Nanobody variants against the coenzyme PQQ synthesis protein PqqD

The target is coenzyme PQQ synthesis protein D (PqqD) from Bacteroidota: MKIREEFKVREMAGEHVIVMPGRGGAADMTRIVSLNPSSMYLWEKLRGREFTAADAALLLTERYEVDADTARKDAGRWIASLAECGIVEE

The starting binder is a 121-residue nanobody: EVQLVESGGRLVRTGGSLRLSCAASGRTSGVYKIGWFRQAPGKEREVVAAIYLRSGKTWHADFVKGRFTISRDNAKNTVYLQMNSLKPEDTAVYYCAAFERVGPNRLELYWGQGTQVTVSS

Predicted starting complex, target first:
Amino acid sequence: MKIREEFKVREMAGEHVIVMPGRGGAADMTRIVSLNPSSMYLWEKLRGREFTAADAALLLTERYEVDADTARKDAGRWIASLAECGIVEE
Amino acid sequence: EVQLVESGGRLVRTGGSLRLSCAASGRTSGVYKIGWFRQAPGKEREVVAAIYLRSGKTWHADFVKGRFTISRDNAKNTVYLQMNSLKPEDTAVYYCAAFERVGPNRLELYWGQGTQVTVSS
């Protein structure tokens, strides 16, 4: 799976966010995905490359004191939330 | 549902000062931050300043730093934008927005109607 190239993280009022495209390609200020620190870490490590849920889970265990099962669940939730918004493609 | 009403926009001269108000009402339980945005004709809406409601921490965009100050009056549930040293490029419709957390990775913004600020030379 891969993060789609058209999505970029920007800073807005001290938040890391992705503003979804609206009609005609303009930013849709009513559809905002926020990225907390762990989401930003995964984003920075995984953007621009092909990855699996296992890759994301491994990255979480490398940065955080979290067991493998928890990391797998957290990685799965992160991927699912971004895929629901069309940010991650298979 | 939170409702926001901006006021205080008017015509001012270059170098002048102006204070905008944003009165919040309705359901505010998920709202953690209020910000000021602006939109000039033909441009995208851009963030100017924001204030975290619990901590009082503030954030200001670099292009207004030292000239604009966001503040809050908790007793009146009102957020202000003090605008000093105004320039013609500050001409825009100014909007306040409430940031509401609606999920772990999801925000929604609730917008006021906007107030026009015009800075003449």
């Amino acid at each position: 799976m891969k993060i789609r190239e058209e999505f970029k993280v920007r800073e807005m009022a001290g938040e890391h966010v992705i503003v979804m495209p609206g009609r005609g390609g303009a930013a849709d200020m009513t559809r905002i995905v926020s990225l907390n620190p762990s989401s930003m870490y995964l984003w920075e490590k995984l953007r621009g490359r092909e990855f699996t849920a296992a890759d994301a889970a491994l990255l979480l265990t490398e940065r955080y004191e979290v067991d493998a099962d928890t990391a797998r669940k957290d990685a799965g939730r992160w991927i699912a939330s971004l895929a629901e918004c069309g940010i991650v493609e298979e | 549902e939170v409702q926001l009403v901006e006021s205080g926009g008017r015509l001012v001269r270059t170098g002048g000062s102006l204070r905008l108000s944003c009165a919040a009402s309705g359901r505010t339980s998920g709202v953690y931050k209020i910000g000021w945005f602006r939109q000039a004709p033909g441009k995208e809406r851009e963030v100017v300043a924001a204030i975290y409601l619990r901590s009082g921490k503030t954030w200001h965009a670099d292009f207004v730093k030292g000239r604009f100050t966001i503040s809050r009056d908790n007793a009146k549930n009102t957020v202000y934008l003090q605008m000093n040293s105004l320039k013609p490029e500050d001409t825009a419709v100014y909007y306040c927005a409430a940031f509401e957390r609606v999920g772990p990775n999801r925000l929604e913004l609730y917008w006021g109607q906007g107030t026009q600020v015009t800075v003449s030379s």

The site on PqqD spans strand residues Met12, Glu15 and Arg31 to Leu35, loop residues Ala13, Gly14, Met29 and Thr30, and helical residues including Ser39, Trp78, Ser81, Leu82, Glu84 and Cys85. Numbering runs sequentially along each chain, without an antibody scheme. All structures and binding effects here are computed, not measured. Each trial mutates the template, meaning the best nanobody so far, and is compared with it.

What's the verdict on Y32R? Unfavourable, with weaker predicted binding. The mutation trades an aromatic ring in CDR1 for a flexible, positively charged side chain. Neither the starting design nor the variant can be placed reliably on PqqD, so contacts offer no explanation.

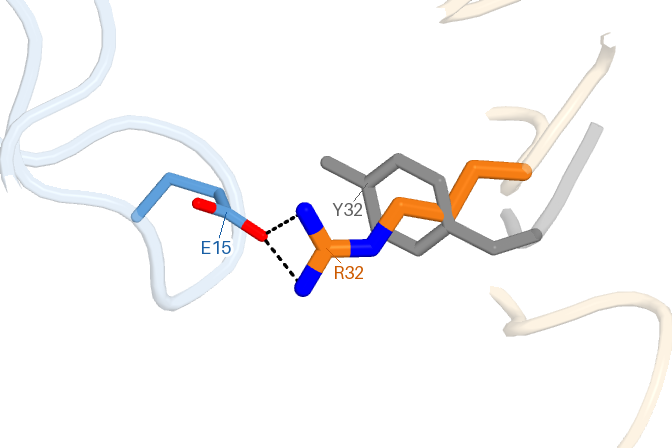
Y32R is shown with target Glu15, with the old side chain in gray, the new one in orange and the target in blue. These views use one predicted model apiece and draw its polar contacts as dashes; a bond that most other predictions lack is treated as absent in the text.

How does binding shift, if at all, with L109I? It is predicted to shift downward. This CDR3 side chain stays hydrophobic but branches closer to the backbone. With the binding geometry uncertain before and after, the cause is unclear.

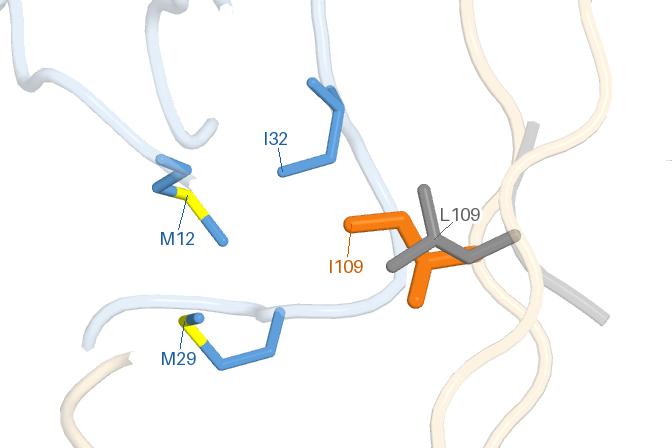
L109I is shown with target Met12, Met29 and Ile32.

Would F99Y with P104D help or hurt the interaction? Hurt, by prediction. CDR3 gains a hydroxyl and exchanges a rigid proline for an acid. There is no dependable model of either complex, and this trial cannot separate the two mutations.

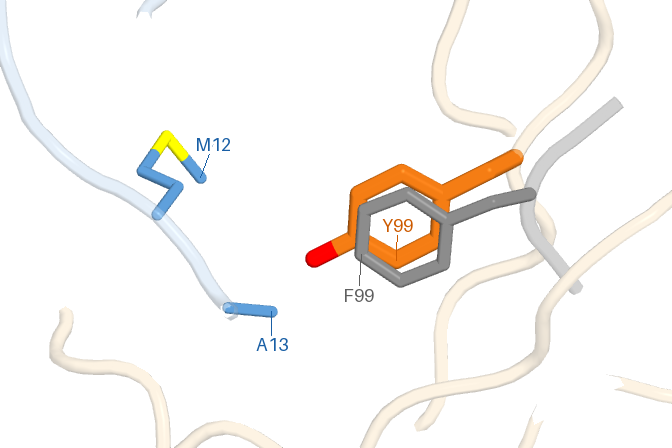
F99Y, from the paired mutations, is shown with target Met12 and Ala13.

What's the verdict on F99Y alone? Unfavourable: computed binding weakens. The added hydroxyl is therefore a drawback even with the binder's Pro104 intact, although the uncertain pose does not reveal why.

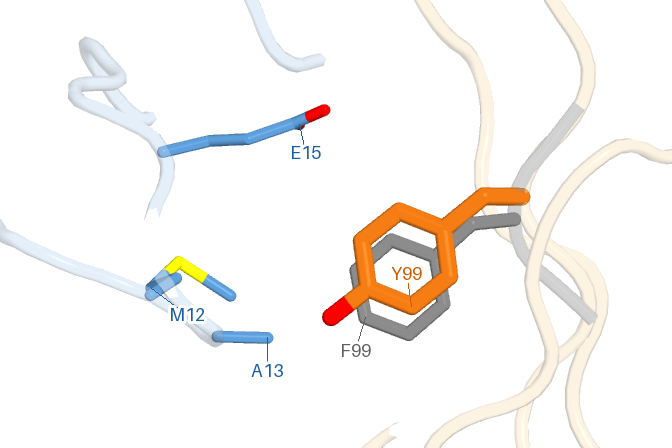
F99Y is shown with target Met12, Ala13 and Glu15.

Does binding shift with K33G? It shifts downward in the prediction. Glycine removes a positive side chain from CDR1 and frees the backbone, but no trustworthy contacts show whether either matters. The starting design remains the template.

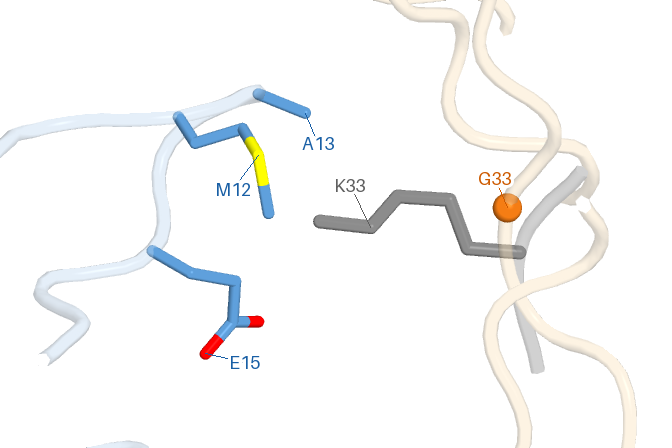
K33G is shown with target Met12, Ala13 and Glu15.

Would N105L help or hurt? It is predicted to help, and the nanobody now takes a defined position on PqqD. Leu105 in CDR3 rests against target Val33, Ser81 and Leu82, while its backbone hydrogen-bonds to that of target Ser34. A hydrophobic side chain probably suits this largely nonpolar patch between strand and helix better than asparagine's amide does. This variant becomes the template.

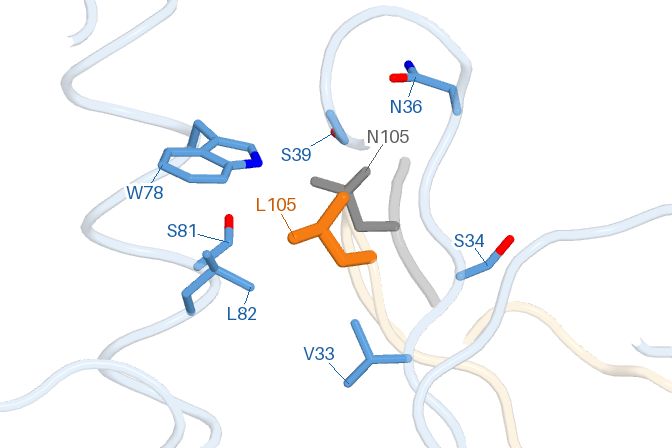
N105L is shown with target Val33, Ser34, Trp78, Ser81 and Leu82.

What's the verdict on R106I with E108D? Favourable: predicted binding improves. The binder's Arg106 touches target Cys85 but holds its positive charge close to target Arg31, whereas Ile106 lies against that arginine without repulsion. The binder's Glu108 only grazes target Thr30, whereas the shorter Asp108 forms a salt bridge with Arg31.

Elsewhere, binder Leu109 meets target Thr30 and binder Trp111 hydrogen-bonds to the backbone of target Met29, though binder Leu105 loses touch with target Val33. Better charge matching around Arg31 is a likely explanation, but neither mutation can be credited alone. Both enter the template.

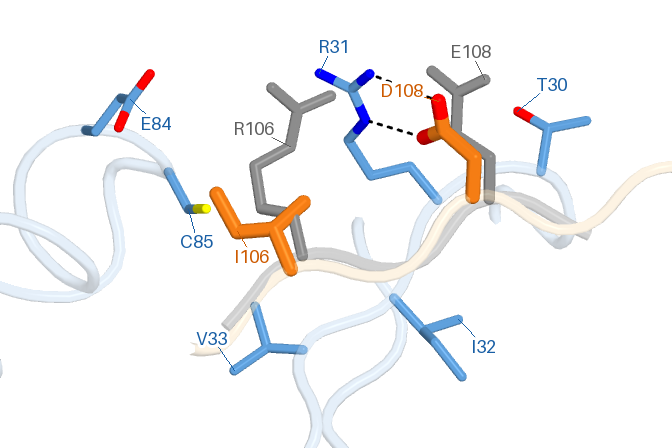
R106I and E108D are shown with target Thr30, Arg31, Glu84 and Cys85.

Which way, if any, does binding move with I106H? Downward, according to the model. Histidine still lies against target Arg31, but binder Tyr52 loses its hydrogen bond to target Glu15, and binder Trp59 and Leu109 lose contact with target Gly14 and Thr30, respectively. Binder Lys33 and Leu107 come against Glu15. The more polar ring may seat the whole nanobody less well, and Ile106 stays.

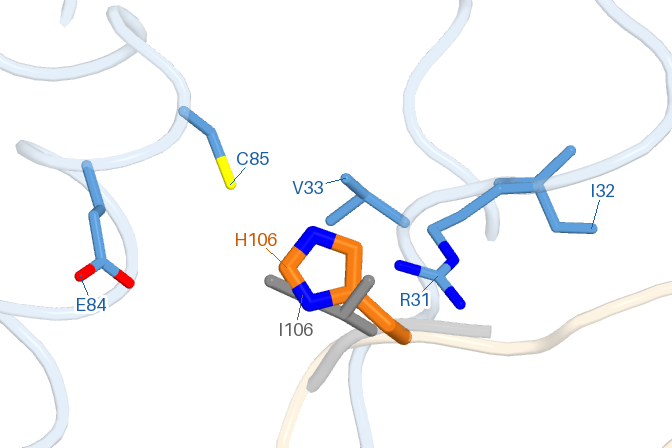
I106H is shown with target Arg31, Val33, Glu84 and Cys85.

Would L107A help or hurt? Neither, really: predicted binding is about the same. Alanine keeps both the backbone hydrogen bond and the packing with target Ile32, but lacks leucine's reach to target Ser34. Binder Phe99 gains contact with Ile32, perhaps compensating, while binder Leu105 parts from target Leu82. The template is unchanged.

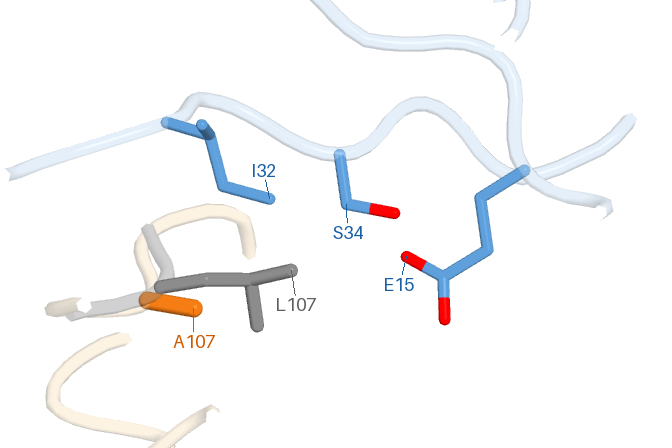
L107A is shown with target Glu15, Ile32 and Ser34.

What's the verdict on L107I? Favourable, with stronger computed binding. Isoleucine preserves the backbone hydrogen bond to target Ile32 and the contacts with Ile32 and Ser34. In addition, binder Phe99 reaches Ile32 and binder Leu105 regains target Val33. Side chains branched at the beta carbon favour an extended backbone, so isoleucine may steady the pairing with the target strand while supplying bulk that alanine lacks. The mutation joins the template.

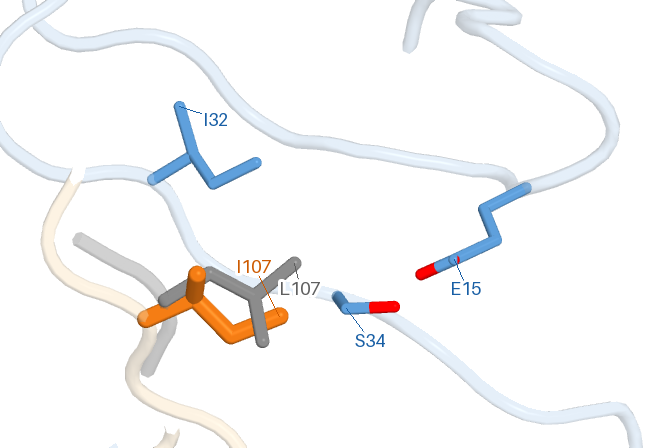
L107I is shown with target Glu15, Ile32 and Ser34.

How does binding shift with I34V and L105N together? The prediction shifts downward. Binder residue 34, in CDR1, makes no consistent contact with PqqD in either form. Asn105 keeps the backbone pairing with target Ser34, adds a hydrogen bond to that backbone and still touches target Ser81, but it gives up leucine's contacts with target Val33 and Trp78. That loss is a plausible cause, although I34V could act indirectly. Neither mutation is kept.

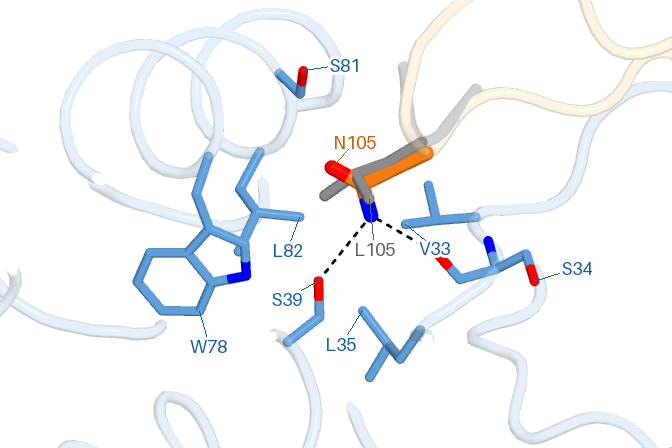
L105N, from the paired mutations, is shown with target Val33, Ser34, Trp78 and Ser81.

Would L109Y help or hurt? It is predicted to hurt badly. In the template, Leu109 forms a backbone hydrogen bond with target Thr30 and nestles against Thr30 and Ile32. With tyrosine, the nanobody can no longer be positioned reliably. The larger, hydroxyl-bearing ring may not fit there, and leucine stays.

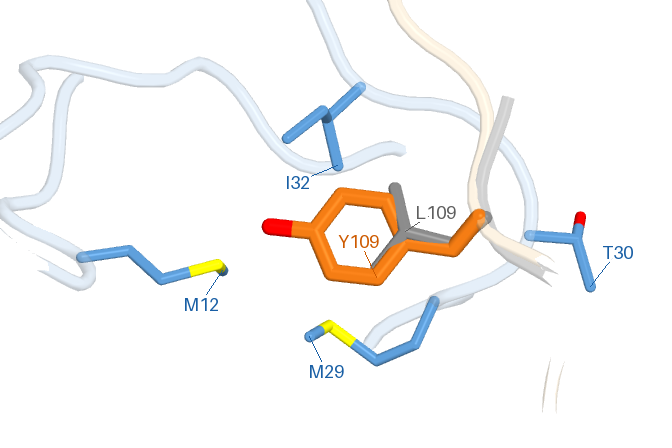
L109Y is laid onto the template's pose, with target Met12, Met29, Thr30 and Ile32.

What's the verdict on L109I in the current template? Neutral, with predicted binding essentially unchanged. Isoleucine reproduces the backbone bond to target Thr30 and the packing against Thr30 and Ile32. The same mutation is unfavourable in the starting design, so its effect appears to depend on the surrounding loop. The template keeps Leu109.

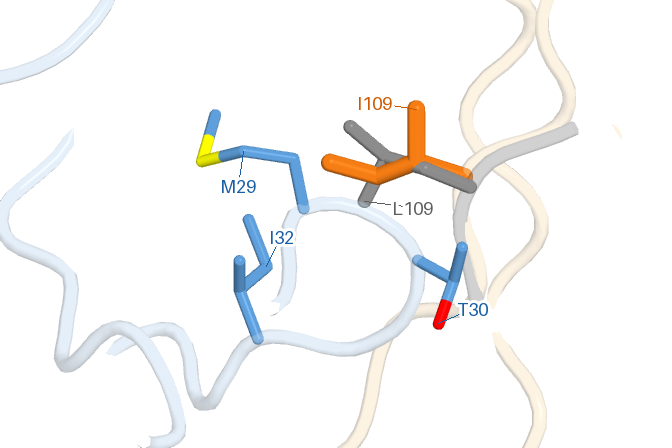
L109I is shown with target Met29, Thr30 and Ile32.

Does binding shift with L105N plus I107A? It shifts sharply downward in the model. The backbone hydrogen bonds to target Ser34 and Ile32 survive, but binder residue 105 loses its packing against target Val33, Trp78 and Ser81, and residue 107 touches Ile32 without reaching Ser34. Backbone pairing seems insufficient by itself, and alanine at 107 may be tolerable only while Leu105 anchors the loop. Both mutations are dropped.

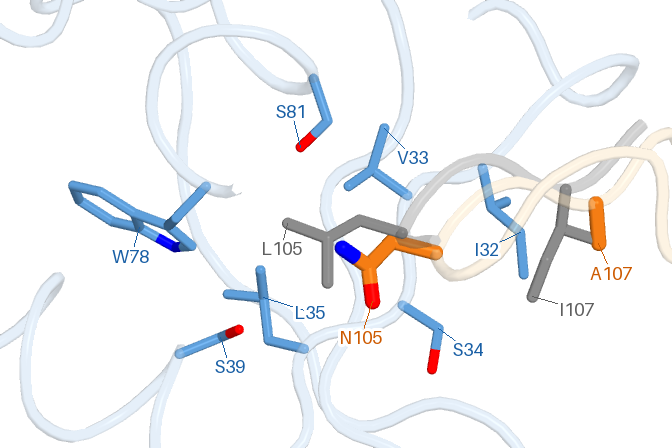
L105N and I107A are shown with target Ile32, Val33, Ser34, Trp78 and Ser81.

Would A50F help or hurt? Hurt, and by a large predicted margin. Ala50 in CDR2 just brushes target Ala13, whereas phenylalanine presses against Ala13 and Gly14. Binder Lys33 gains packing with target Glu15, and binder Phe99 trades target Ile32 for Ala13. Meanwhile binder Tyr52 loses its hydrogen bond to Glu15, and binder Trp59 loses Ala13. The ring probably crowds the target loop and displaces more useful contacts, so Ala50 stays.

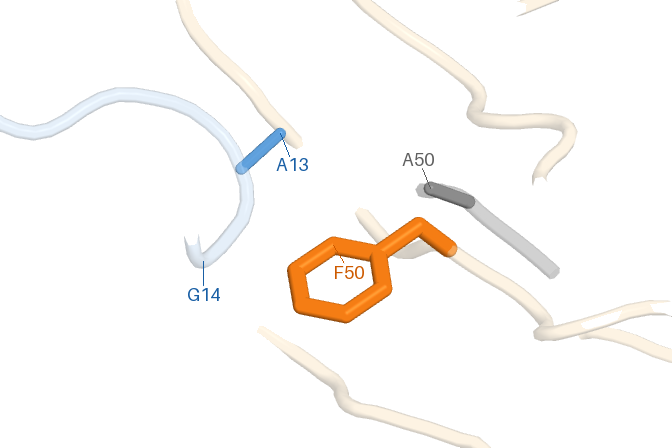
A50F is shown with target Ala13 and Gly14.

What's the verdict on L105N by itself? Unfavourable, with weaker expected binding. Asparagine retains the backbone pairing with target Ser34 and the contact with Ser81, and adds hydrogen bonds to the Ser34 backbone and target Ser39. It loses target Val33 and Trp78, however. Nearby, binder Ile106 leaves target Cys85 and binder Leu109 gains target Met29. The new polar bonds apparently do not repay the lost hydrophobic burial, and Leu105 stays.

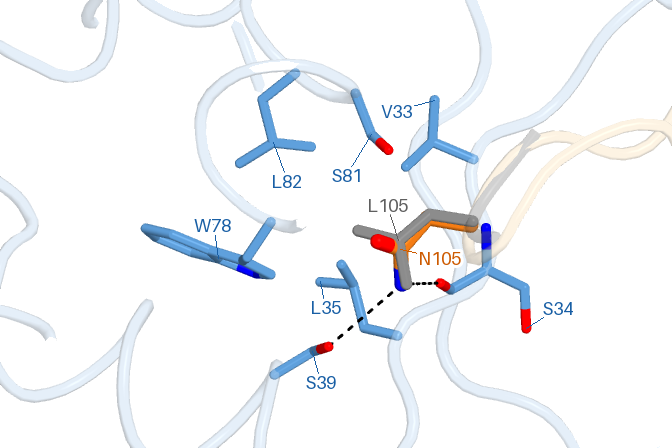
L105N is shown with target Val33, Ser34, Ser39, Trp78 and Ser81.

The best design overall carries N105L, R106I, L107I and E108D. Its predicted binding is far better than that of the start, and its interface is modelled with moderate confidence.

Its sequence is: EVQLVESGGRLVRTGGSLRLSCAASGRTSGVYKIGWFRQAPGKEREVVAAIYLRSGKTWHADFVKGRFTISRDNAKNTVYLQMNSLKPEDTAVYYCAAFERVGPLIIDLYWGQGTQVTVSS

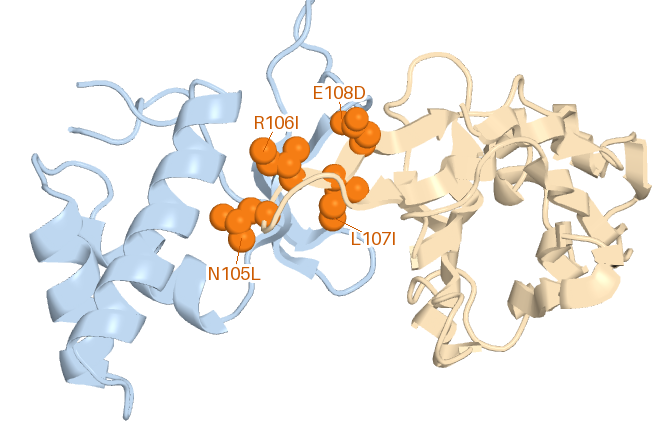
The whole final complex is shown with PqqD in pale blue, the nanobody in pale orange and the side chains that differ from the start as orange spheres.

What does PqqD want from a binder? The predictions favour a CDR3 that runs along the target strand, with binder residues 105, 107 and 109 pairing their backbones with target Ser34, Ile32 and Thr30. They favour leucine at 105 to cover target Val33, Trp78 and Ser81, isoleucine at 107, and leucine or, in this loop, isoleucine at 109. Around target Arg31, they favour a nonpolar Ile106, which also meets target Glu84 and Cys85, together with an acidic Asp108.

The rest of the modelled interface needs both polar and hydrophobic partners. Binder Lys33 and Tyr52 hold target Glu15 through a salt bridge and a hydrogen bond, binder Phe37, Val47, Trp59 and Phe99 cover the target from Met12 to Gly14, and binder Trp111 engages target Met29. The predictions argue against a bulky ring at binder position 50 or 109, histidine at 106, and trading the hydrophobic anchor at 105 for extra hydrogen bonds, especially when 107 is also made small.